The target is a bacterial protein annotated as an antibiotic biosynthesis monooxygenase. The site considered here runs along a helical stretch, through a loop and into a strand, and the binder is an antibody Fv with heavy and light chains. All structures and outcomes below are computed, and none has been checked by experiment.

The target sequence is: MTRQHHHVTLTPQPDKIDEARELIMQCEERVSARRKENGPRSWFASFDPDRKQFHIEALFDNDAAVAFHQNNIKDIVGAFGTMMAARPETVIRHVICAAQPPSN

The starting antibody is: VH: QVQLQQWGAGLLKPSETLSLTCGVYGESISKRHSSWVRQPPGKRLEWIGEILNSGRPNYHPSLKSRVTISLDMSKNQFSLNLTSVTAADTAVYFCARDTPKNWSTLDPWGQGTLVTVSS VL: DIQMTQSPSFVSASVGDRVTITCRASQGGSYNSAWYQQKPGKAPKLVIYALDDLHSGVPSRFSGSGSGTEFTLTISSLQPEDFATYYCQHSNSNPSFGQGTKLEIK

Co-folded model of the target and the binder:
Amino acid sequence: MTRQHHHVTLTPQPDKIDEARELIMQCEERVSARRKENGPRSWFASFDPDRKQFHIEALFDNDAAVAFHQNNIKDIVGAFGTMMAARPETVIRHVICAAQPPSN
Amino acid sequence: QVQLQQWGAGLLKPSETLSLTCGVYGESISKRHSSWVRQPPGKRLEWIGEILNSGRPNYHPSLKSRVTISLDMSKNQFSLNLTSVTAADTAVYFCARDTPKNWSTLDPWGQGTLVTVSS
Amino acid sequence: DIQMTQSPSFVSASVGDRVTITCRASQGGSYNSAWYQQKPGKAPKLVIYALDDLHSGVPSRFSGSGSGTEFTLTISSLQPEDFATYYCQHSNSNPSFGQGTKLEIK
Repeated sequence: MTRQHHHVTLTPQPDKIDEARELIMQCEERVSARRKENGPRSWFASFDPDRKQFHIEALFDNDAAVAFHQNNIKDIVGAFGTMMAARPETVIRHVICAAQPPSN
Repeated sequence: QVQLQQWGAGLLKPSETLSLTCGVYGESISKRHSSWVRQPPGKRLEWIGEILNSGRPNYHPSLKSRVTISLDMSKNQFSLNLTSVTAADTAVYFCARDTPKNWSTLDPWGQGTLVTVSS
Repeated sequence: DIQMTQSPSFVSASVGDRVTITCRASQGGSYNSAWYQQKPGKAPKLVIYALDDLHSGVPSRFSGSGSGTEFTLTISSLQPEDFATYYCQHSNSNPSFGQGTKLEIK
């Protein structure tokens, strides 16, 4: 079973960038709160100031982790709809390798 | 209760411009995004494009060169123009609005307009 | 564009049967999925959105499920009014629809 890398691109309307950032931070809070149950192995978000786009990168061990995550943030994802200037884009890739820091 | 009614000419000759209008009743057009979808006879639904409540349009790449979607805030209406039609553009055309909770889904829909492009 | 592969294309079933329709998207998350019911000469009606949320007014015999790029619509006990064509939808940059499943009651 191959680990998955999900890359989500979000393009907010110009006057909605701060609101979109806040919702993305709420997604991070949800992921962190339930990290021991299931969901992504890693999850982070970044902002491209030139393109005015957010990028969310997540690693999942399997489809069950993906399904858990999607259900966990479903209502927050729904709230993005009126804030975006383009439909969200998700690209799914299969992980071939990853370097991680040593465990403590 | 939000309702959509659509109108426009349903019979066109090749090279003419398809022009349809959708009236929004029961809420302001500025509240949600609006879309046009078509269905060729016996075939699947095809998303044509949308206009955001800000007035920004997004079009399917295969139609982008021929399509214009416009918003008229004062009439609470949005419209579709598709230029240089051919027989391949024969379809039932629907207007629709995004649901308040989910941009990717459409509810409600207009009644549909059969547009036939003759030879 | 996201490629949508819907199966089966056609179902002949009896009242009371359990029917499952499957849709596969070439990529994208399952939360971007929806199911529509369309009767001849009518506009589509939303049934399921956000993978498994039941649209207002839709009977509870309809349910959605799935993960990754595969989504299913299930009708737990088929009724005569469920005779229609069903389309899946996935939205990843541009909305894409499956080719449809025609459900005939026998």

Residues are numbered sequentially along each chain, not by an antibody scheme. Antibody residues are marked heavy or light. Each mutant is compared with the parent sequence, meaning the best design so far.

What happens when heavy Asn58 goes to Ser, light Tyr31 to Trp and light Ala50 to Gly? The mutant ranks worse. In the parent, Asn58 hydrogen-bonds to the backbone of target Ala85, while Tyr31 and Ala50 rest against target Gln70 and Lys74. Serine may be too short to keep that bond, but the mutant cannot be placed reliably, so its contacts are unknown.

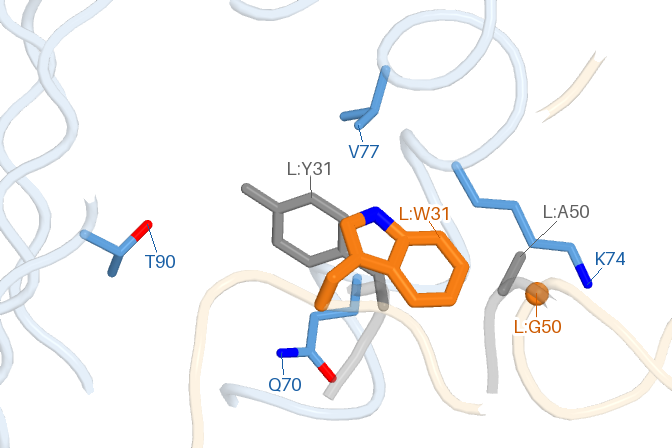
Light Tyr31 to Trp and Ala50 to Gly near target Gln70 and Lys74, with old side chains gray, new ones orange and target residues blue. Throughout, dashed lines are the polar contacts of just the one model drawn; a bond that most other predictions lack is treated as absent in the text.

How does the antibody fare with heavy Arg56 to Phe, light Tyr31 to Lys and light Asp52 to Ser? Predicted affinity is lower, and the binding position becomes uncertain. Arg56 lies against target Ala85 in the parent, and Asp52 forms a salt bridge with target Lys74. Removing that negative charge while adding a lysine nearby plausibly makes the light chain less welcoming to Lys74.

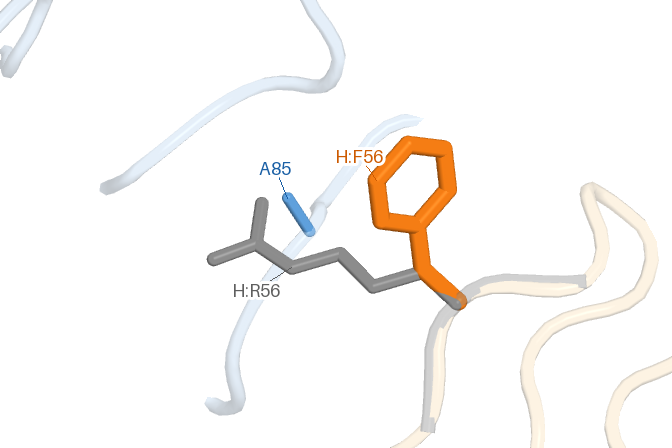
Heavy Arg56 to Phe beside target Ala85, with the mutant laid onto the parent's pose.

What about heavy Leu52 to Tyr, Arg56 to Tyr and Lys101 to Arg? This set is predicted to destabilize the complex. Leu52 and Arg56 both meet target Ala85, whereas Lys101 only grazes target Gly78 and Ala79. Two rings may crowd the loop around Ala85, though there is no dependable structure to confirm it.

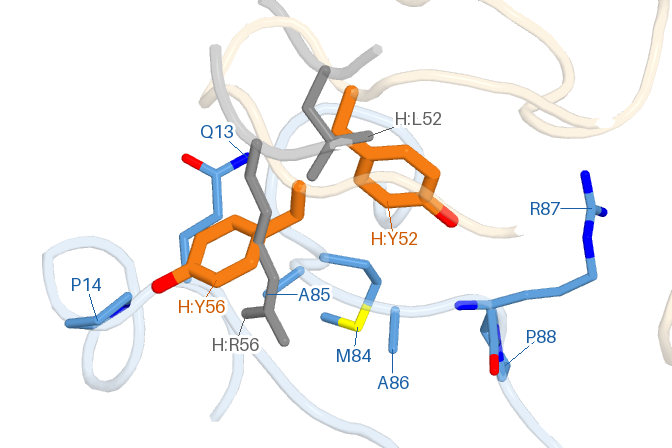
Heavy Leu52 to Tyr and Arg56 to Tyr near target Gln13, Ala85 and Ala86.

What follows from heavy His33 to Lys, light Ala50 to Arg and light Asp53 to Gln? The mutant is predicted to bind more weakly, with no clear docking position. The parent's His33 hydrogen-bonds to the backbone of target Gly81, and Ala50 and Asp53 meet target Lys74, the latter through a salt bridge. All three mutations shift the charge toward positive, probably a poor match for a site bearing Lys74 and Arg87.

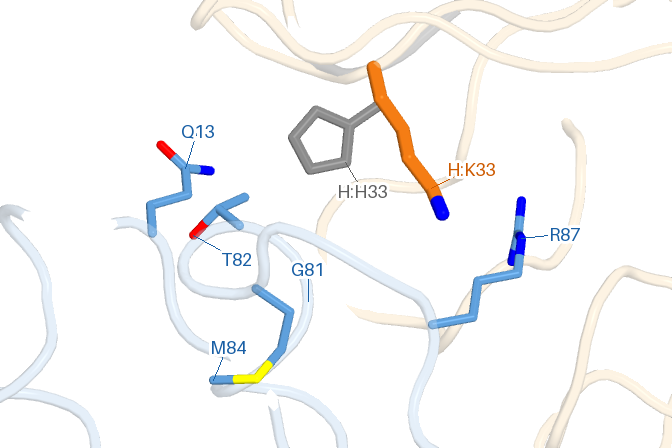
Heavy His33 to Lys near target Gly81 and Arg87, with the mutant laid onto the parent's pose.

How do heavy Arg56 to Tyr, light Gln27 to Asp and light Asp52 to Trp compare with the parent? They rank worse, and the model settles on no convincing arrangement. Gln27 only brushes target Val91 and Ile92. Likelier costs are the ring beside target Ala85 and the bulky tryptophan, which cannot replace the salt bridge from Asp52 to target Lys74.

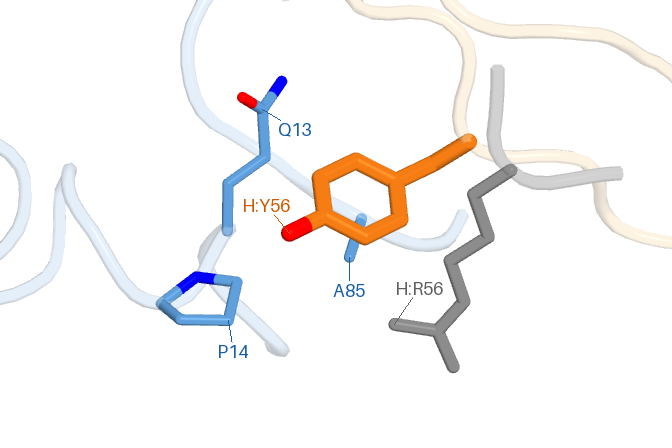
Heavy Arg56 to Tyr near target Gln13, Pro14 and Ala85.

What comes of heavy Arg56 to Val, heavy Thr99 to Ser and light Ser30 to Gly? Predicted affinity is higher, and all three mutations enter the parent sequence. Where Ser30 only skims target Gln70, Gly30 hydrogen-bonds to it through the backbone, perhaps because glycine lets the loop bend more freely. Val56 makes less contact with target Ala85 than arginine does, and position 99 has no lasting contact either way.

Elsewhere, heavy Ser54 gains contact with target Gln13, and heavy Ser104 a hydrogen bond to target Arg87. Heavy Trp103 loses its contact with target Met84 and its backbone bond to Arg87, and light Ser93 its backbone bond to target Pro88. No single mutation can be credited for the net gain.

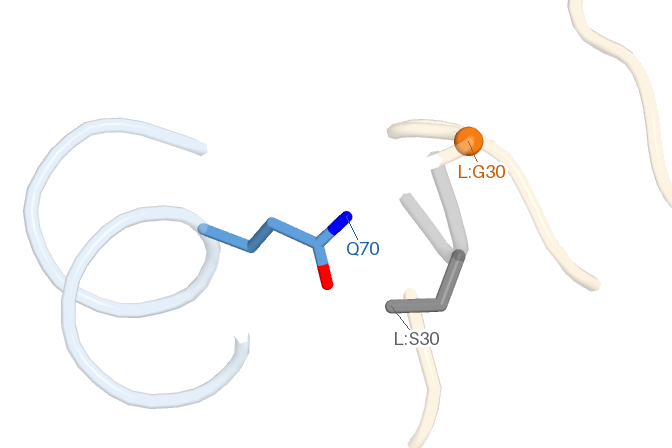
Light Ser30 to Gly beside target Gln70.

What is the effect of light Gln27 to Phe, Tyr31 to Lys and Asn94 to Ser? The mutant ranks far worse and cannot be docked with confidence. Gln27 has no stable contact in this parent and Asn94 scarcely reaches target Arg87, but Tyr31 covers target Gln70 and Val77. A flexible, charged lysine is probably a poor substitute for a ring on that partly nonpolar surface.

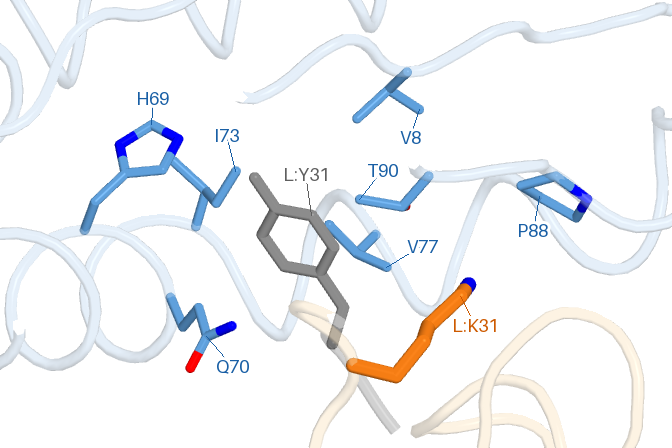
Light Tyr31 to Lys near target Gln70, Ile73 and Val77.

Where do heavy His33 to Phe, heavy Leu52 to Asn and light Gly29 to Val lead? Predicted affinity is about the same, so the parent stays. Phe33 gives up the hydrogen bond to target Gly81 but lies along target Met84 through Arg87. Asn52 trades leucine's packing on target Ala85 and Ala86 for a hydrogen bond to the Ala85 backbone, and Val29 loses glycine's bond to target Gln70. Heavy Trp103 recovers its Met84 contact and Arg87 bond, while heavy Asn53 and Ser54 let go of target Gln13 and heavy Ser104 of Arg87. Gains and losses appear to cancel.

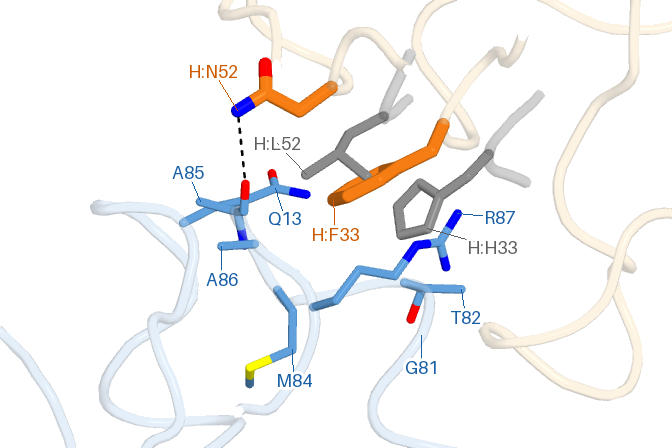
Heavy His33 to Phe and Leu52 to Asn near target Gly81, Met84, Ala85 and Arg87.

What if heavy Ser35 goes to Thr, light Gly30 to Arg and light Asn92 to Pro? Binding is predicted to be weaker, and the placement is unreliable. Ser35 is marginal to target Arg87, but Gly30 bonds to target Gln70 and Asn92 sits against target Thr90. Losing a glycine and adding a proline could restrict the shapes of both light-chain loops.

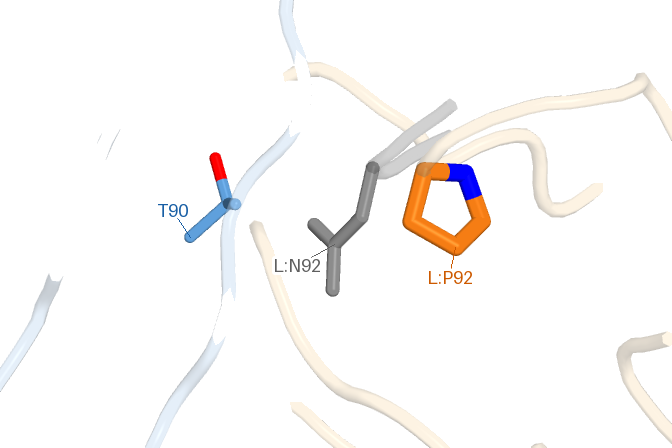
Light Asn92 to Pro beside target Thr90.

How does a mutant with heavy Ser54 to Gly, heavy Ser104 to Arg and light Tyr31 to His rank? It ranks far worse, with its contacts unresolved. The original residues meet target Gln13, Arg87 and the Gln70–Val77 surface, respectively. An arginine in place of the serine that bonds to Arg87 may bring like charges together, and histidine offers less nonpolar surface than tyrosine.

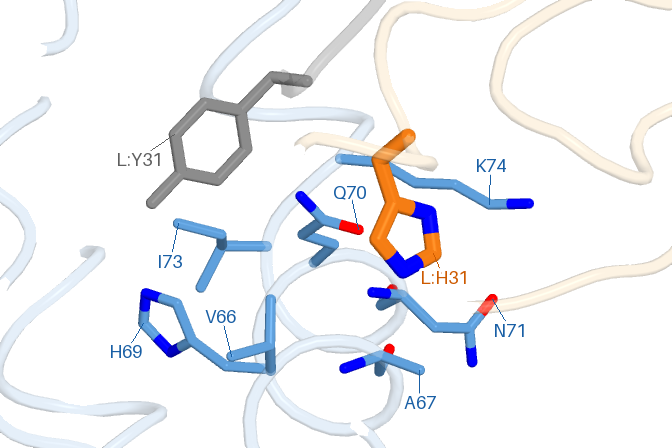
Light Tyr31 to His near target Gln70, Ile73 and Lys74, with the mutant laid onto the parent's pose.

What do light Gly30 to Tyr, Tyr31 to Leu and Asp53 to Phe do together? They are predicted to destabilize the complex, and no trustworthy structure emerges. All three parent residues engage the target's helical stretch, at Gln70, Val77 and Lys74. Phenylalanine cannot keep the salt bridge to Lys74, and the other two mutations may reshape the loop facing Gln70.

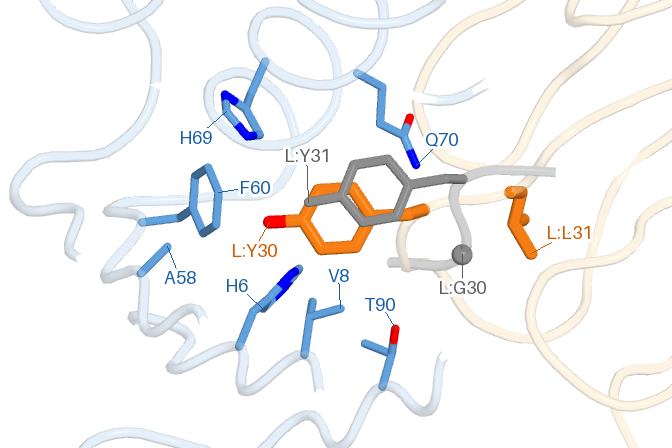
Light Gly30 to Tyr and Tyr31 to Leu near target His69, Gln70 and Thr90.

And light Gly28 to Ala, Tyr31 to Phe and Asp52 to Arg? Predicted affinity is lower. Ala28 grazes target Ile92 just as glycine does, and Phe31 keeps tyrosine's contacts with target Gln70 and Val77 while adding Ile73. Arg52, however, loses the salt bridge to target Lys74 and finds no other partner, and heavy Ser54 leaves target Gln13. The charge reversal is the likeliest cause, although it is not tested alone.

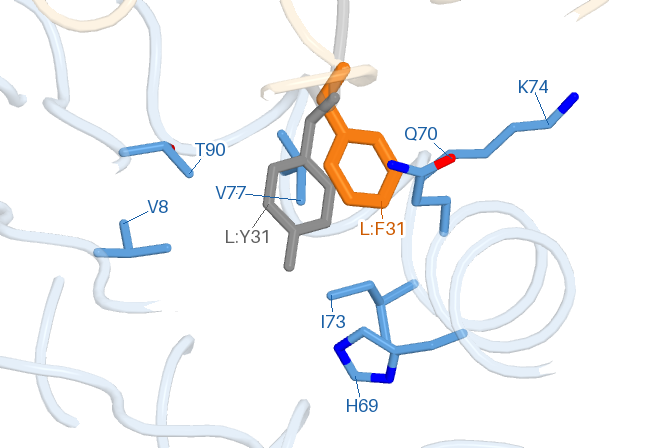
Light Tyr31 to Phe near target Gln70, Ile73 and Val77.

What results from heavy Pro100 to Gln, heavy Ser104 to Tyr and light Ala50 to Tyr? The mutant is predicted to bind far more weakly, and where it sits is unclear. Ser104 hydrogen-bonds to target Arg87 in the parent, while Pro100 and Ala50 lightly touch target Gly78 and Lys74. Removing proline may loosen the third heavy-chain loop, and either tyrosine might fit poorly, but these effects cannot be separated.

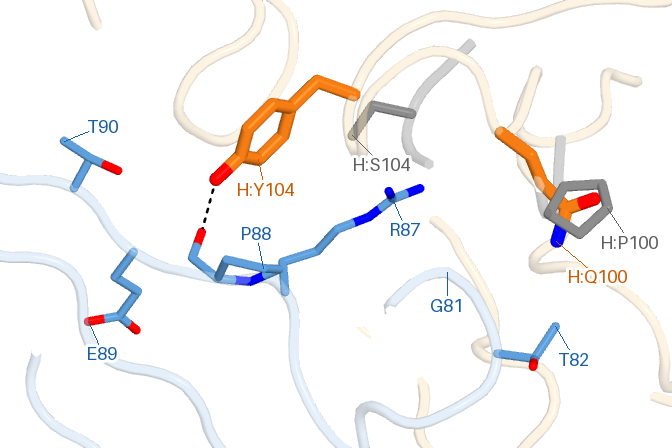
Heavy Ser104 to Tyr and Pro100 to Gln near target Gly81, Arg87 and Pro88.

How does the complex respond to heavy His33 to Tyr, light Asp53 to Arg and light Pro95 to Tyr? It is predicted to be greatly destabilized, with no well-defined geometry. His33 bonds to target Gly81, Asp53 pairs with target Lys74, and Pro95 leans on target Arg87. Since the mutant containing heavy Phe33 holds its rank, a ring at 33 is a less obvious suspect than the reversed charge at 53 or the lost proline.

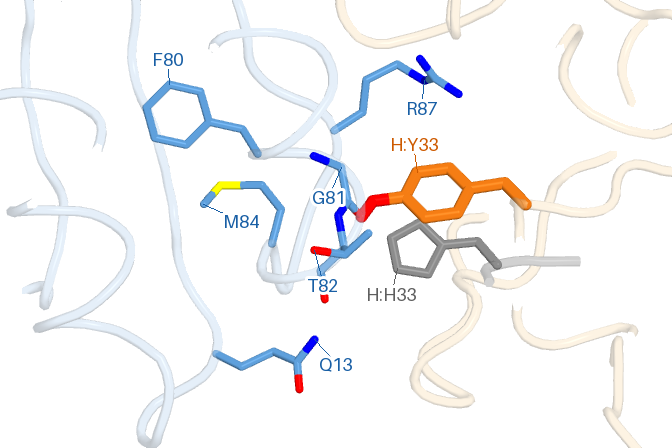
Heavy His33 to Tyr near target Gly81, Met84 and Arg87.

What happens with heavy Glu50 to Trp, heavy Trp103 to Val and light Asn92 to Ile? Predicted affinity falls sharply, and the model cannot position the antibody securely. Glu50 forms a salt bridge with target Arg87, Trp103 spans target Gly81, Arg87 and Pro88, and Asn92 contacts target Thr90. Arg87 thus stands to lose both a countercharge and a broad neighboring ring, which may explain the size of the drop.

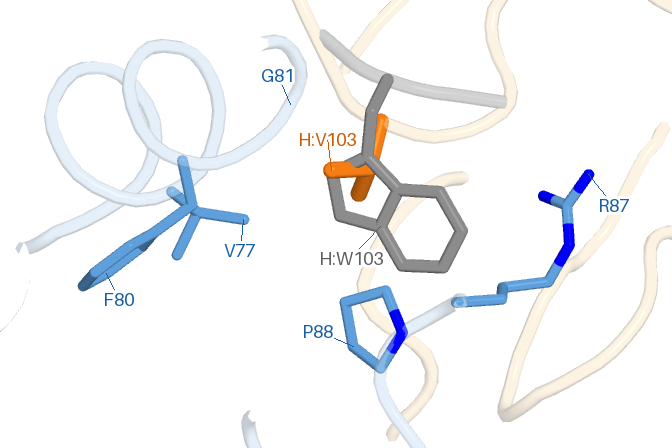
Heavy Trp103 to Val near target Gly81, Arg87 and Pro88.

What about heavy Ser104 to Phe, heavy Thr105 to Ala and light Ser93 to Gly? This mutant is predicted to bind far more tightly and becomes the parent sequence, with all three mutations kept. Phe104 exchanges serine's hydrogen bond to target Arg87 for packing against the nonpolar target residues Val77 and Pro88. Gly93 makes a backbone-to-backbone hydrogen bond with Pro88, which Ser93 only skims in the outgoing parent. Position 105 makes no lasting contact before or after.

Heavy Trp103 also gains packing on target Gly78 and Met84 and a backbone bond to Gly78, while heavy Ser54 and light Pro95 lose their contacts with target Gln13 and Arg87. Two adjacent rings plausibly bury this patch well. Still, the earlier mutant containing heavy Tyr104 ranks far worse, so the missing hydroxyl or the accompanying mutations may matter.

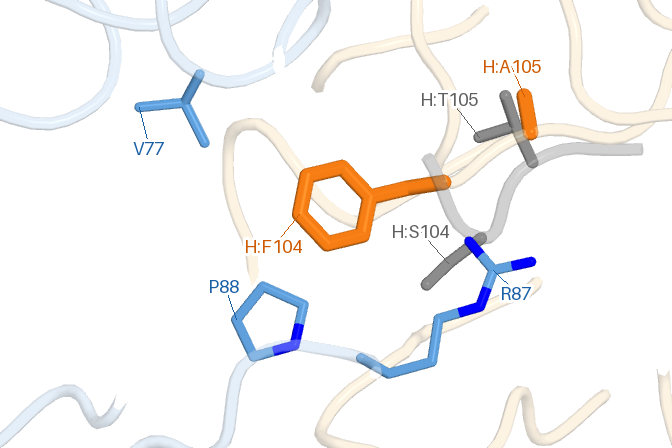
Heavy Ser104 to Phe and Thr105 to Ala near target Val77, Arg87 and Pro88.

How do heavy Arg32 to Tyr, heavy Asn102 to Ser and light Asn94 to Ser fare? They rank far worse. Of the old residues, only Asn102 reaches the target, faintly, at Lys74 and Gly78, and none of the new ones holds a contact. Heavy Trp103 loses its backbone bond to Gly78, and heavy His33 and Glu50 lose packing on target Gly81 and Arg87, although Trp103 and heavy Phe104 gain packing on target Val77 and Arg87, respectively. These shifts do not readily explain so large a drop, and altered loop shape is one possibility.

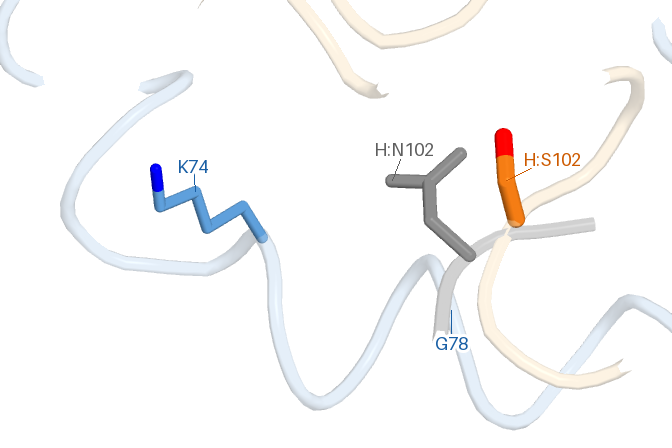
Heavy Asn102 to Ser near target Lys74 and Gly78.

What is the outcome of heavy Leu52 to Asn, Val56 to Asp and Trp103 to Pro? Predicted affinity is far lower. Trp103 packs against target Gly78, Phe80, Gly81, Met84, Arg87 and Pro88, with hydrogen bonds to Val77, Gly78 and Arg87. The much smaller proline retains only the packing on the two glycines. Asn52 hardly reaches target Ala85, where leucine sits snugly, and position 56 stays out of contact. Heavy His33 loses packing on Gly81 and light Ala50 its backbone bond to target Lys74, while light Pro95 regains Arg87. Because Asn52 also appears in a mutant with unchanged rank, losing tryptophan is probably the main cost.

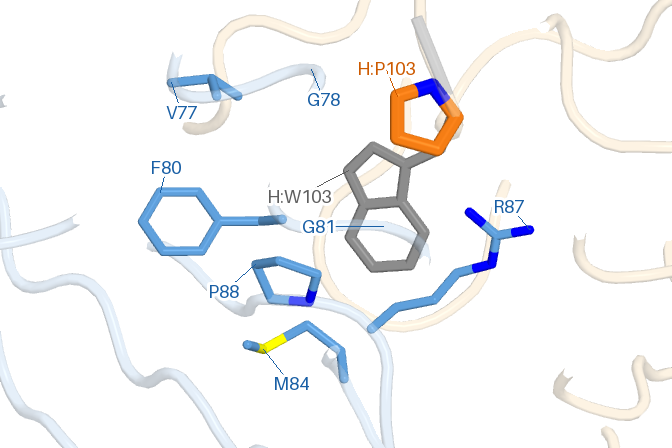
Heavy Trp103 to Pro near target Val77, Gly78, Gly81, Met84 and Arg87.

The best design overall carries heavy Arg56 to Val, Thr99 to Ser, Ser104 to Phe and Thr105 to Ala, with light Ser30 to Gly and Ser93 to Gly. It ranks far better than the starting antibody, and its interface is modelled with confidence.

Its sequence is: VH: QVQLQQWGAGLLKPSETLSLTCGVYGESISKRHSSWVRQPPGKRLEWIGEILNSGVPNYHPSLKSRVTISLDMSKNQFSLNLTSVTAADTAVYFCARDSPKNWFALDPWGQGTLVTVSS VL: DIQMTQSPSFVSASVGDRVTITCRASQGGGYNSAWYQQKPGKAPKLVIYALDDLHSGVPSRFSGSGSGTEFTLTISSLQPEDFATYYCQHSNGNPSFGQGTKLEIK

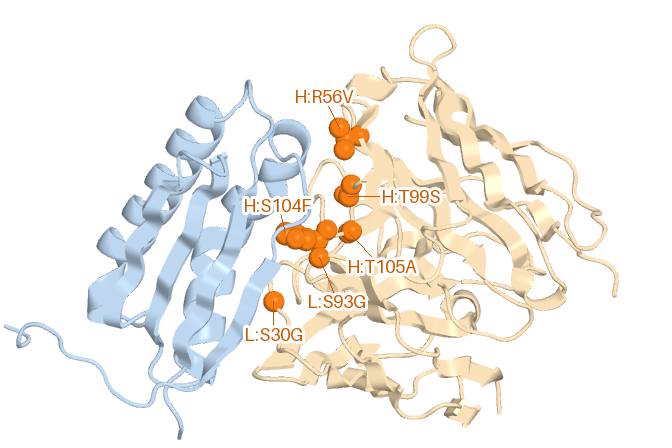
The whole final complex, with the target pale blue, the antibody pale orange and side chains that differ from the start as orange spheres.

For this target, the predictions favor large aromatic side chains at the center, with heavy Trp103 over the stretch from target Gly78 to Pro88 and heavy Phe104 against target Val77 and Pro88. A further ring, light Tyr31, covers the helical face from target Gln70 to Val77. They also favor acidic partners for the target's positive charges: heavy Glu50 and Asp98 for Arg87, and light Asp52 and Asp53 for Lys74.

At the edges, the favored design hydrogen-bonds to exposed target backbone, with heavy His33 at Gly81, light Gln27 and Asn92 at Thr90, and light Gly93 at Pro88. Heavy Leu52 rests on target Ala85 and heavy Asn53 bonds to target Gln13, while light positions 30, 50 and 93 stay small.

The predictions disfavor removing the acidic residues, adding positive charge near target Lys74 or Arg87, shrinking heavy Trp103, and placing rings at heavy 56 or bulky side chains at light 30 and 50. Even residues with little target contact may be worth preserving for loop shape. Because every mutant combines several mutations, these preferences are inferences from patterns, not effects established one position at a time.